Biochemist: The target is a NIPSNAP domain-containing protein from Pseudomonadota: MTRLVEIRTYRLKPGVAEAFHHAVHTVAVPMLKSRNMDVVAYGHSDHEEATYYLIRSYASRAALEAEQDAFYGSSEWKNGPRAELVDRIETYMNTLIWLSEDAIISMRELNKA

The starting nanobody, numbered sequentially along the chain, is: DVQLVESGGGSVQAGGSLRLSCAASGKTLLLKAMGWFRQAPGKEREGVAAGTRDGERTYYADSVKGRFTVSLDNAENTVYLQMNSLKPEDTALYYCAARDMSTHSLYTEDVFDYWGQGTQVTVSS

Modelled complex:
């Protein structure tokens, strides 16, 4: 019925938002999805400053920990996009909230054409 | 880039105490947790103690609970390990570690992104 949703927001270095998005969209998100992680939505935020969001869902706190450990500890992440992405980030914040599956379904519309 | 420099290692007799320090420098705003791992000769590296910088979570290995205390000084970007009631089995190379991207694990070495060179702790009986 409910799932744990991580809303991660990034403040990026000036001038890098398009390059950051390109790496997220073409490399990081496909990599996350290939590990069966639920990427709900991601993209540029509606701000003047360079900010970006990534929304993921998990069955529980334990599932979140296990899935993120597997991904961020993987050689594919560490030897792939990590350096490029992390270098562009000034800081970030994670907010964890429990949402219904219906709310998550609606949220996925953020990335539909 | 982040650099981690350990200090405070040395030799002590069983029952003694040592305090390890690790200072982080560089792009420290991304760091979410800091802690300590150790590796004894012929063994795999294991998590010893770690904490989140917001103070919400700490981890201690069962073998050190009640004897070791981890603490973080966010103003100085430094993590400490107070080691009391030391035993010969605590002899190991102690590594400072920090992470940025994983949100929750405090003991899985693969998610720690930055590592010091290690400081030796030797406990004689």
């Amino acid at each position: 019925m409910t799932r744990l949703v991580e809303i991660r927001t990034y403040r990026l270095k000036p001038g890098v938002a398009e390059a950051f998005h390109h790496a997220v969209h073409t490399v990081a998100v496909p990599m996350l999805k290939s590990r069966n992680m639920d990427v709900v939505a991601y993209g540029h935020s509606d701000h003047e400053e360079a900010t970006y969001y990534l929304i993921r869902s998990y069955a529980s706190r334990a599932a979140l920990e296990a899935e993120q450990d597997a991904f961020y500890g993987s050689s594919e992440w560490k030897n792939g996009p990590r350096a490029e992405l992390v270098d562009r980030i000034e800081t970030y914040m994670n907010t964890l909230i429990w949402l219904s599956e219906d709310a998550i379904i609606s949220m996925r519309e953020l990335n539909k054409a | 880039d982040v650099q981690l420099v350990e200090s405070g290692g040395g030799s002590v007799q069983a029952g003694g105490s040592l305090r390890l320090s690790c200072a982080a420098s560089g792009k420290t705003l991304l760091l979410k947790a800091m802690g300590w791992f150790r590796q004894a000769p012929g063994k795999e590296r294991e998590g010893v103690a770690a904490g989140t910088r917001d103070g919400e979570r700490t981890y201690y290995a069962d073998s050190v609970k009640g004897r070791f205390t981890v603490s973080l000084d966010n103003a100085e970007n430094t993590v400490y390990l107070q080691m009391n009631s030391l035993k010969p089995e605590d002899t190991a190379l102690y590594y400072c570690a920090a992470r940025d991207m994983s949100t929750h694990s405090l003991y899985t070495e693969d998610v720690f992104d930055y590592w010091g060179q290690g400081t030796q702790v030797t406990v004689s009986s």

Structural biologist: All structures and effects on binding here are computed, not measured.

Biochemist: Is K27F, in CDR1, bad news for binding?

Structural biologist: Yes, predicted binding suffers badly, and no reliable pose emerges. The binder's Lys27 hydrogen-bonds to the target's backbone at Val86, Asp87 and Ile89. Phenylalanine's ring cannot do that, which probably outweighs removing a positive charge near the target's Lys13.

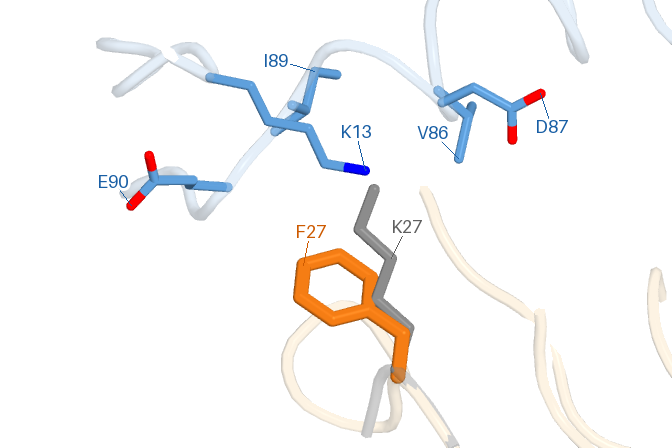
K27F near target Lys13, Val86, Asp87 and Ile89, with the old side chain gray, the new one orange and target residues blue. Here and below, any dashes link polar atoms that lie close in one sampled model; a bond that most other predictions lack is treated as absent in the text.

Biochemist: Tell me what D100E, S102G, T103Q and D113N, all in CDR3, do to affinity.

Structural biologist: They lower predicted affinity sharply, leaving the pose uncertain. Both binder aspartates form salt bridges with the target's Arg82, while Ser102 and Thr103 hydrogen-bond to its Asp69 and Gln68. With all four disturbed, I can't blame any one.

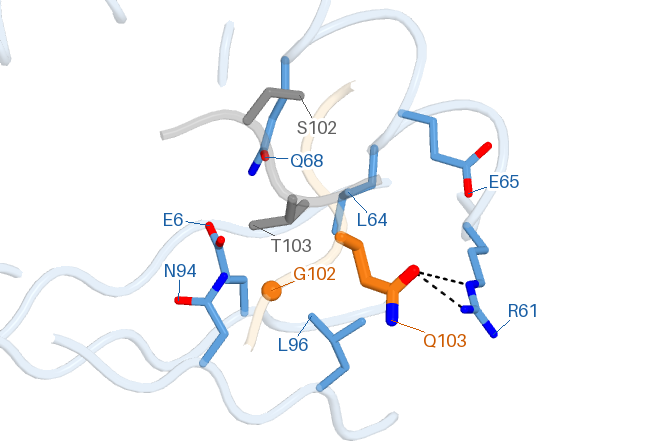
T103Q and S102G near target Leu64, Glu65 and Gln68.

Biochemist: Before I order Y114E, does it hurt binding?

Structural biologist: Yes, heavily, in the prediction. The binder's Tyr114, in CDR3, hydrogen-bonds to the target's Arg82. Glutamate might seem a natural partner for arginine, but the mutant has no convincing pose, and the contacts don't say why.

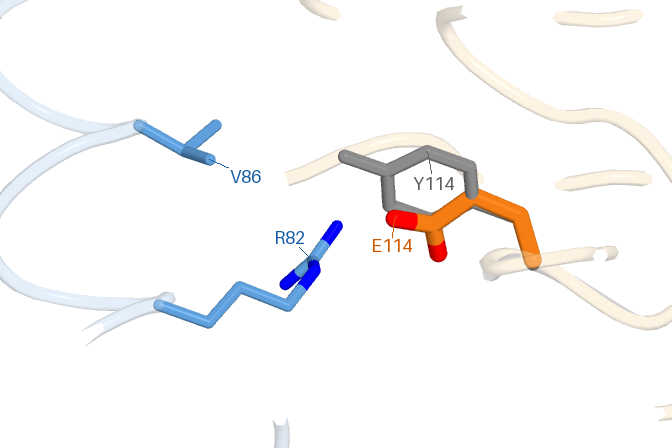
Y114E, laid onto the earlier pose, near target Arg82 and Val86.

Biochemist: Would D113E tighten or loosen the grip?

Structural biologist: Loosen it greatly, by prediction, with no dependable pose. The binder's Asp113 both rests against the target's Arg82 and forms a salt bridge with it. Glutamate keeps the charge but adds a carbon, so reach apparently matters too.

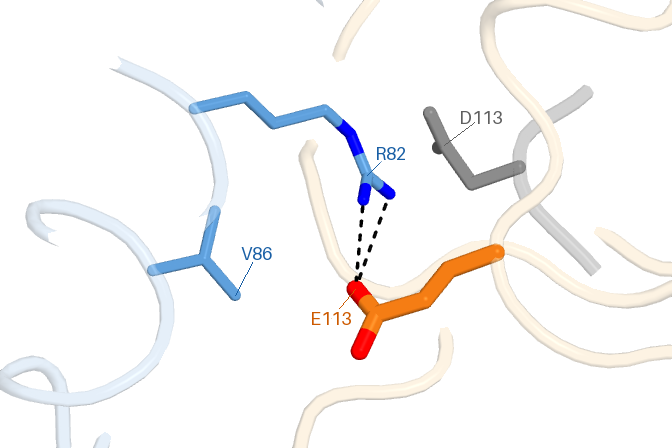
D113E near target Arg82 and Val86.

Biochemist: Is V111I a gain or a loss?

Structural biologist: A large predicted loss, again without a credible pose. The binder's Val111, in CDR3, sits against Asp69 on a target helix. Isoleucine's shape may fit poorly there, though that is a guess. The starting nanobody remains the best design so far.

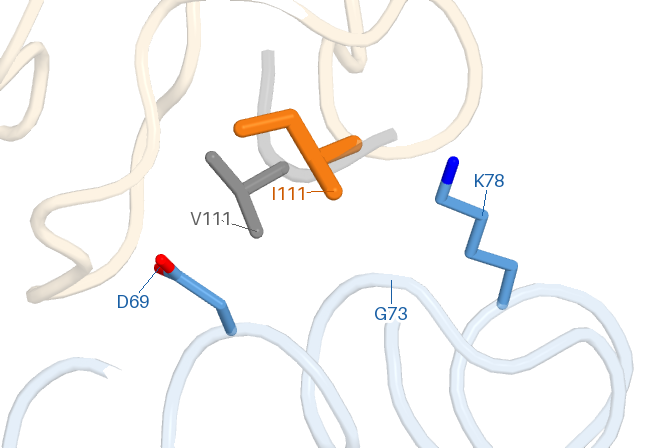
V111I near target Asp69, Gly73 and Lys78.

Biochemist: Are L30F, D100Y, D110N and D113S together bad news?

Structural biologist: Yes, computed binding collapses, and the placement is unreliable. The binder's Leu30, in CDR1, lies against target Ile89, Thr91 and Tyr92, and its Asp110 meets target Gly73 and Lys78. Removing both acids that pair with Arg82 is a plausible cause, but it isn't isolated.

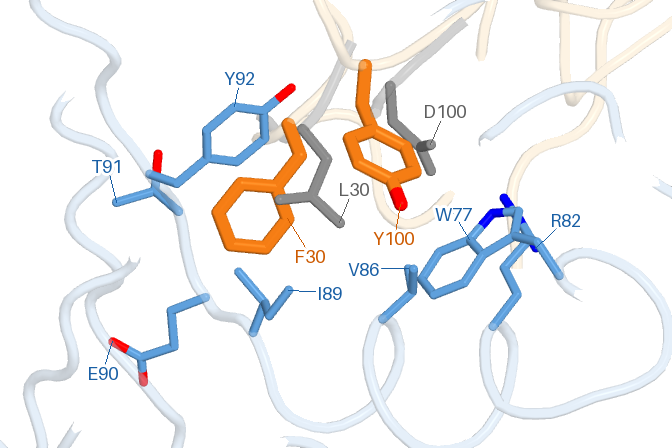
D100Y and L30F, laid onto the earlier pose, near target Arg82, Ile89 and Tyr92.

Biochemist: What does T103G do to affinity?

Structural biologist: It raises predicted affinity greatly, giving a new best design so far. The binder's Thr103 hydrogen-bonds to target Gln68, whereas glycine only grazes Asp69 and the neighbouring His104 takes over the Gln68 bond. The binder's Asp100 loses a backbone hydrogen bond to target Tyr92, and its Met101 leaves Tyr72. I suspect glycine's flexibility lets CDR3 settle more comfortably.

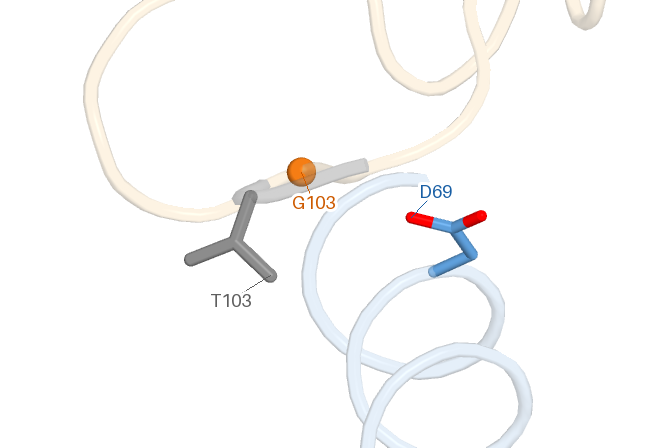
T103G near target Asp69, with the old binder laid onto the new pose.

Biochemist: Before I add S102N to that, does it hurt?

Structural biologist: No, it is predicted to help, and we keep it. With Gly103 in place, the binder's Ser102 rests against target Tyr72. Asparagine retains that contact and adds a hydrogen bond to Arg8 on a target strand, probably because its amide reaches farther than serine's hydroxyl.

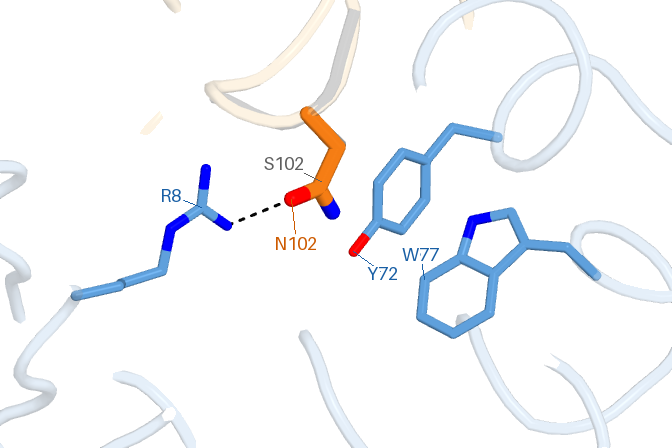
S102N near target Arg8, Tyr72 and Trp77.

Biochemist: Would H104Y tighten or loosen the grip?

Structural biologist: Neither, the prediction suggests, so histidine stays. Both rings lie against target Leu64 and Glu65, with a backbone hydrogen bond to Asp69. Tyrosine trades the Gln68 hydrogen bond for packing and stops packing against Asp69. The binder's Met101 gains contact with target Arg8, and its Asp110 a salt bridge to Lys78, without net benefit.

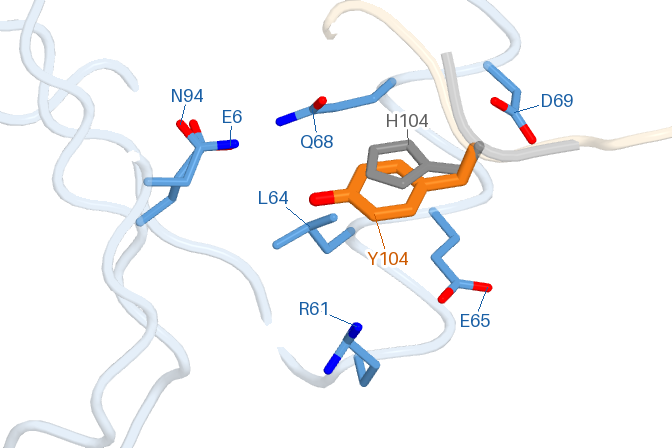
H104Y near target Leu64, Glu65, Gln68 and Asp69.

Biochemist: Is the mutant with D100E, N102G, V111S and D113N a gain or a loss?

Structural biologist: A steep predicted loss, with no trustworthy pose. It removes the asparagine that meets target Arg8 and Tyr72, shrinks the side chain against Asp69, and alters both partners of Arg82. Any of these could contribute.

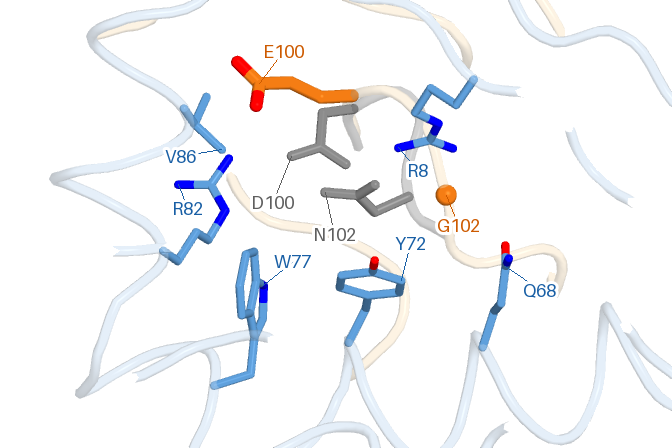
N102G and D100E, laid onto the earlier pose, near target Arg8, Tyr72 and Arg82.

Biochemist: Is combining L30I, K32S, H104Y and V111L bad news?

Structural biologist: No, predicted binding rises, and all four carry forward. The binder's Leu111 reaches target Tyr72 and Gly73 as well as Asp69. Tyr104 sits as it did when tried alone. In CDR1, Ile30 keeps target Ile89 but loses Tyr92, which Ser32, like the lysine, hardly reaches. The binder's Leu29 now meets Thr91, and its Met101 meets Arg8 and Ile89. Leucine's wider coverage is a tempting explanation, but no mutant isolates it.

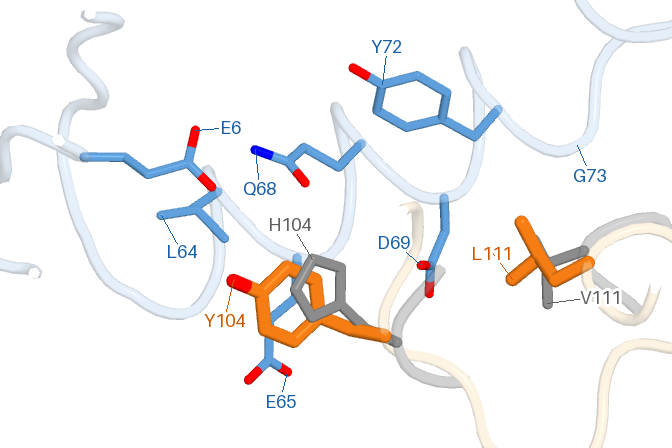
H104Y and V111L near target Leu64, Glu65, Asp69, Tyr72 and Gly73.

Biochemist: Tell me what Y114N does to affinity.

Structural biologist: It leaves predicted affinity about unchanged, so tyrosine stays. Asparagine gives up the hydrogen bond and only brushes target Arg82, while the binder's Asp1 comes near the like-charged target Asp87. That bond seems dispensable here, so its loss alone may not explain glutamate's result in the starting design.

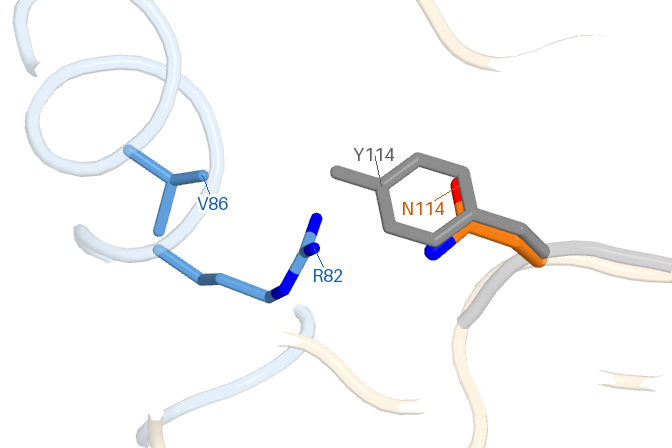
Y114N near target Arg82 and Val86.

Biochemist: Before I order I30L, S32Q, N102G and L111S together, do they hurt?

Structural biologist: Yes, predicted binding falls a long way. The binder's Leu30 adds packing on target Thr91 and Tyr92, Gln32 settles against Tyr92, and Asp100 regains its backbone bond there. But Gly102 scarcely reaches target Arg8 or Tyr72, and Ser111 only skims Asp69. The binder also loses Met101's backbone bond to Arg8 and Leu29's contact with Thr91. Extra CDR1 contact apparently cannot offset the CDR3 losses.

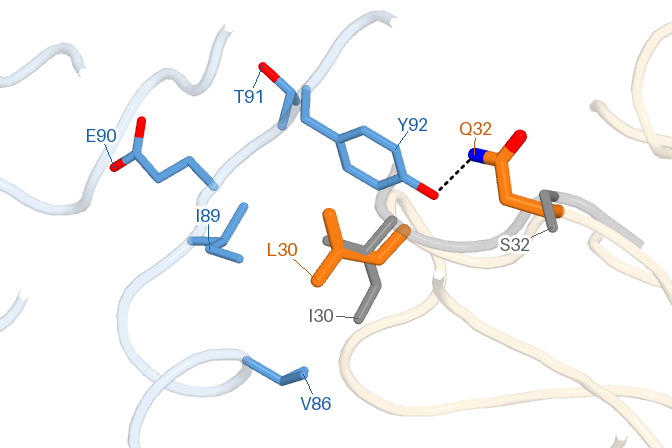
I30L and S32Q near target Ile89, Thr91 and Tyr92.

Biochemist: Would L31V tighten or loosen the grip?

Structural biologist: Probably neither, by prediction, and we keep leucine. The binder's Leu31, in CDR1, only grazes target Tyr92, and valine makes no lasting contact, so little seems at stake.

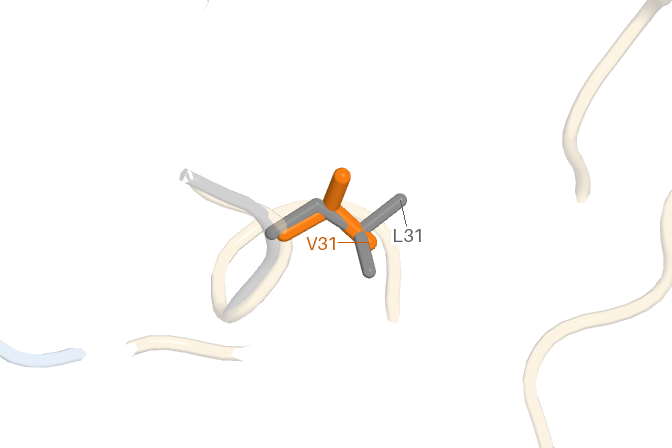
L31V, with no target residue close enough to be drawn.

Biochemist: Are S32R, Y104M, L111Y and Y114G together a gain or a loss?

Structural biologist: A major predicted loss, with the pose unresolved. The changes add bulk beside target Tyr92 and remove the rings facing Leu64 and Arg82. Tyrosine might also crowd the helix surface that the binder's Leu111 covers, but I can't separate these effects.

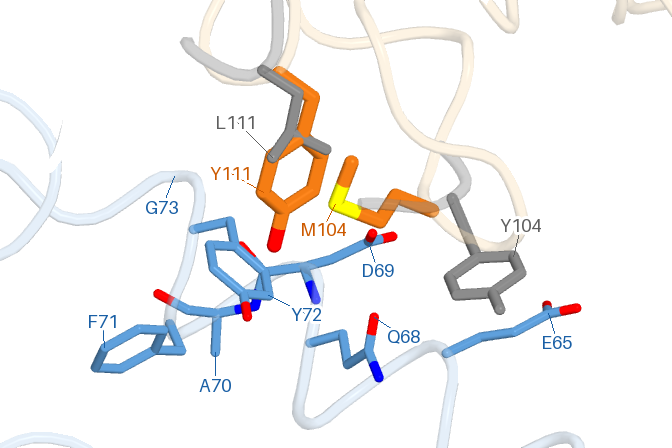
Y104M and L111Y, laid onto the earlier pose, near target Glu65, Asp69, Tyr72 and Gly73.

Biochemist: Is Y104E bad news for binding?

Structural biologist: No, it is predicted to be roughly neutral, and tyrosine stays. Glutamate loses contact with target Gln68 and brings like charge near Glu65, yet still lies against Leu64 and Glu65 and keeps the backbone hydrogen bond to Asp69. That shared bond may explain why histidine, tyrosine and glutamate fare alike.

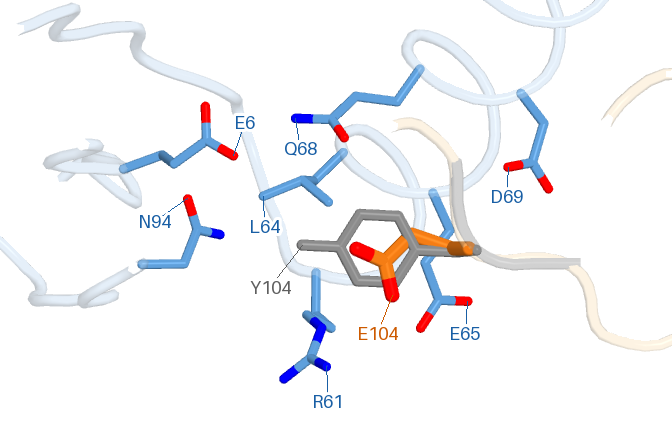
Y104E near target Leu64, Glu65, Gln68 and Asp69.

Biochemist: Which design is best overall?

Structural biologist: The one carrying L30I, K32S, S102N, T103G, H104Y and V111L, which has a confident modelled interface and far better predicted binding than the start: DVQLVESGGGSVQAGGSLRLSCAASGKTLILSAMGWFRQAPGKEREGVAAGTRDGERTYYADSVKGRFTVSLDNAENTVYLQMNSLKPEDTALYYCAARDMNGYSLYTEDLFDYWGQGTQVTVSS

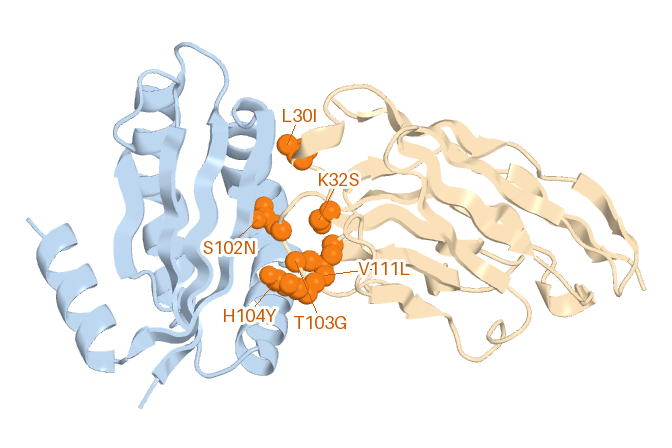
The final complex, with the target pale blue, the binder pale orange and side chains differing from the start as orange spheres.

Biochemist: What does this target want from a binder?

Structural biologist: The predictions favor lysine at binder position 27, bonding to the target backbone at Val86, Asp87 and Ile89, and aspartates at 100 and 113 facing target Arg82, though only 113 is tested alone. They favor glycine at 103 and asparagine at 102, which reaches target Arg8 and Tyr72. The binder's Met101, never varied, meets target Arg8, Ile89 and Tyr92. Leucine at 111 appears to suit the helix around Asp69, Tyr72 and Gly73, with support only from combined changes.

Binder positions 31 and 104 tolerate the single changes tried, and 114 accepts asparagine. The predictions argue against phenylalanine at 27, isoleucine at 111 and glutamate at 113 or 114, each tested in the starting design. Less certainly, they warn against stripping position 102 down to glycine or altering both partners of Arg82 at once.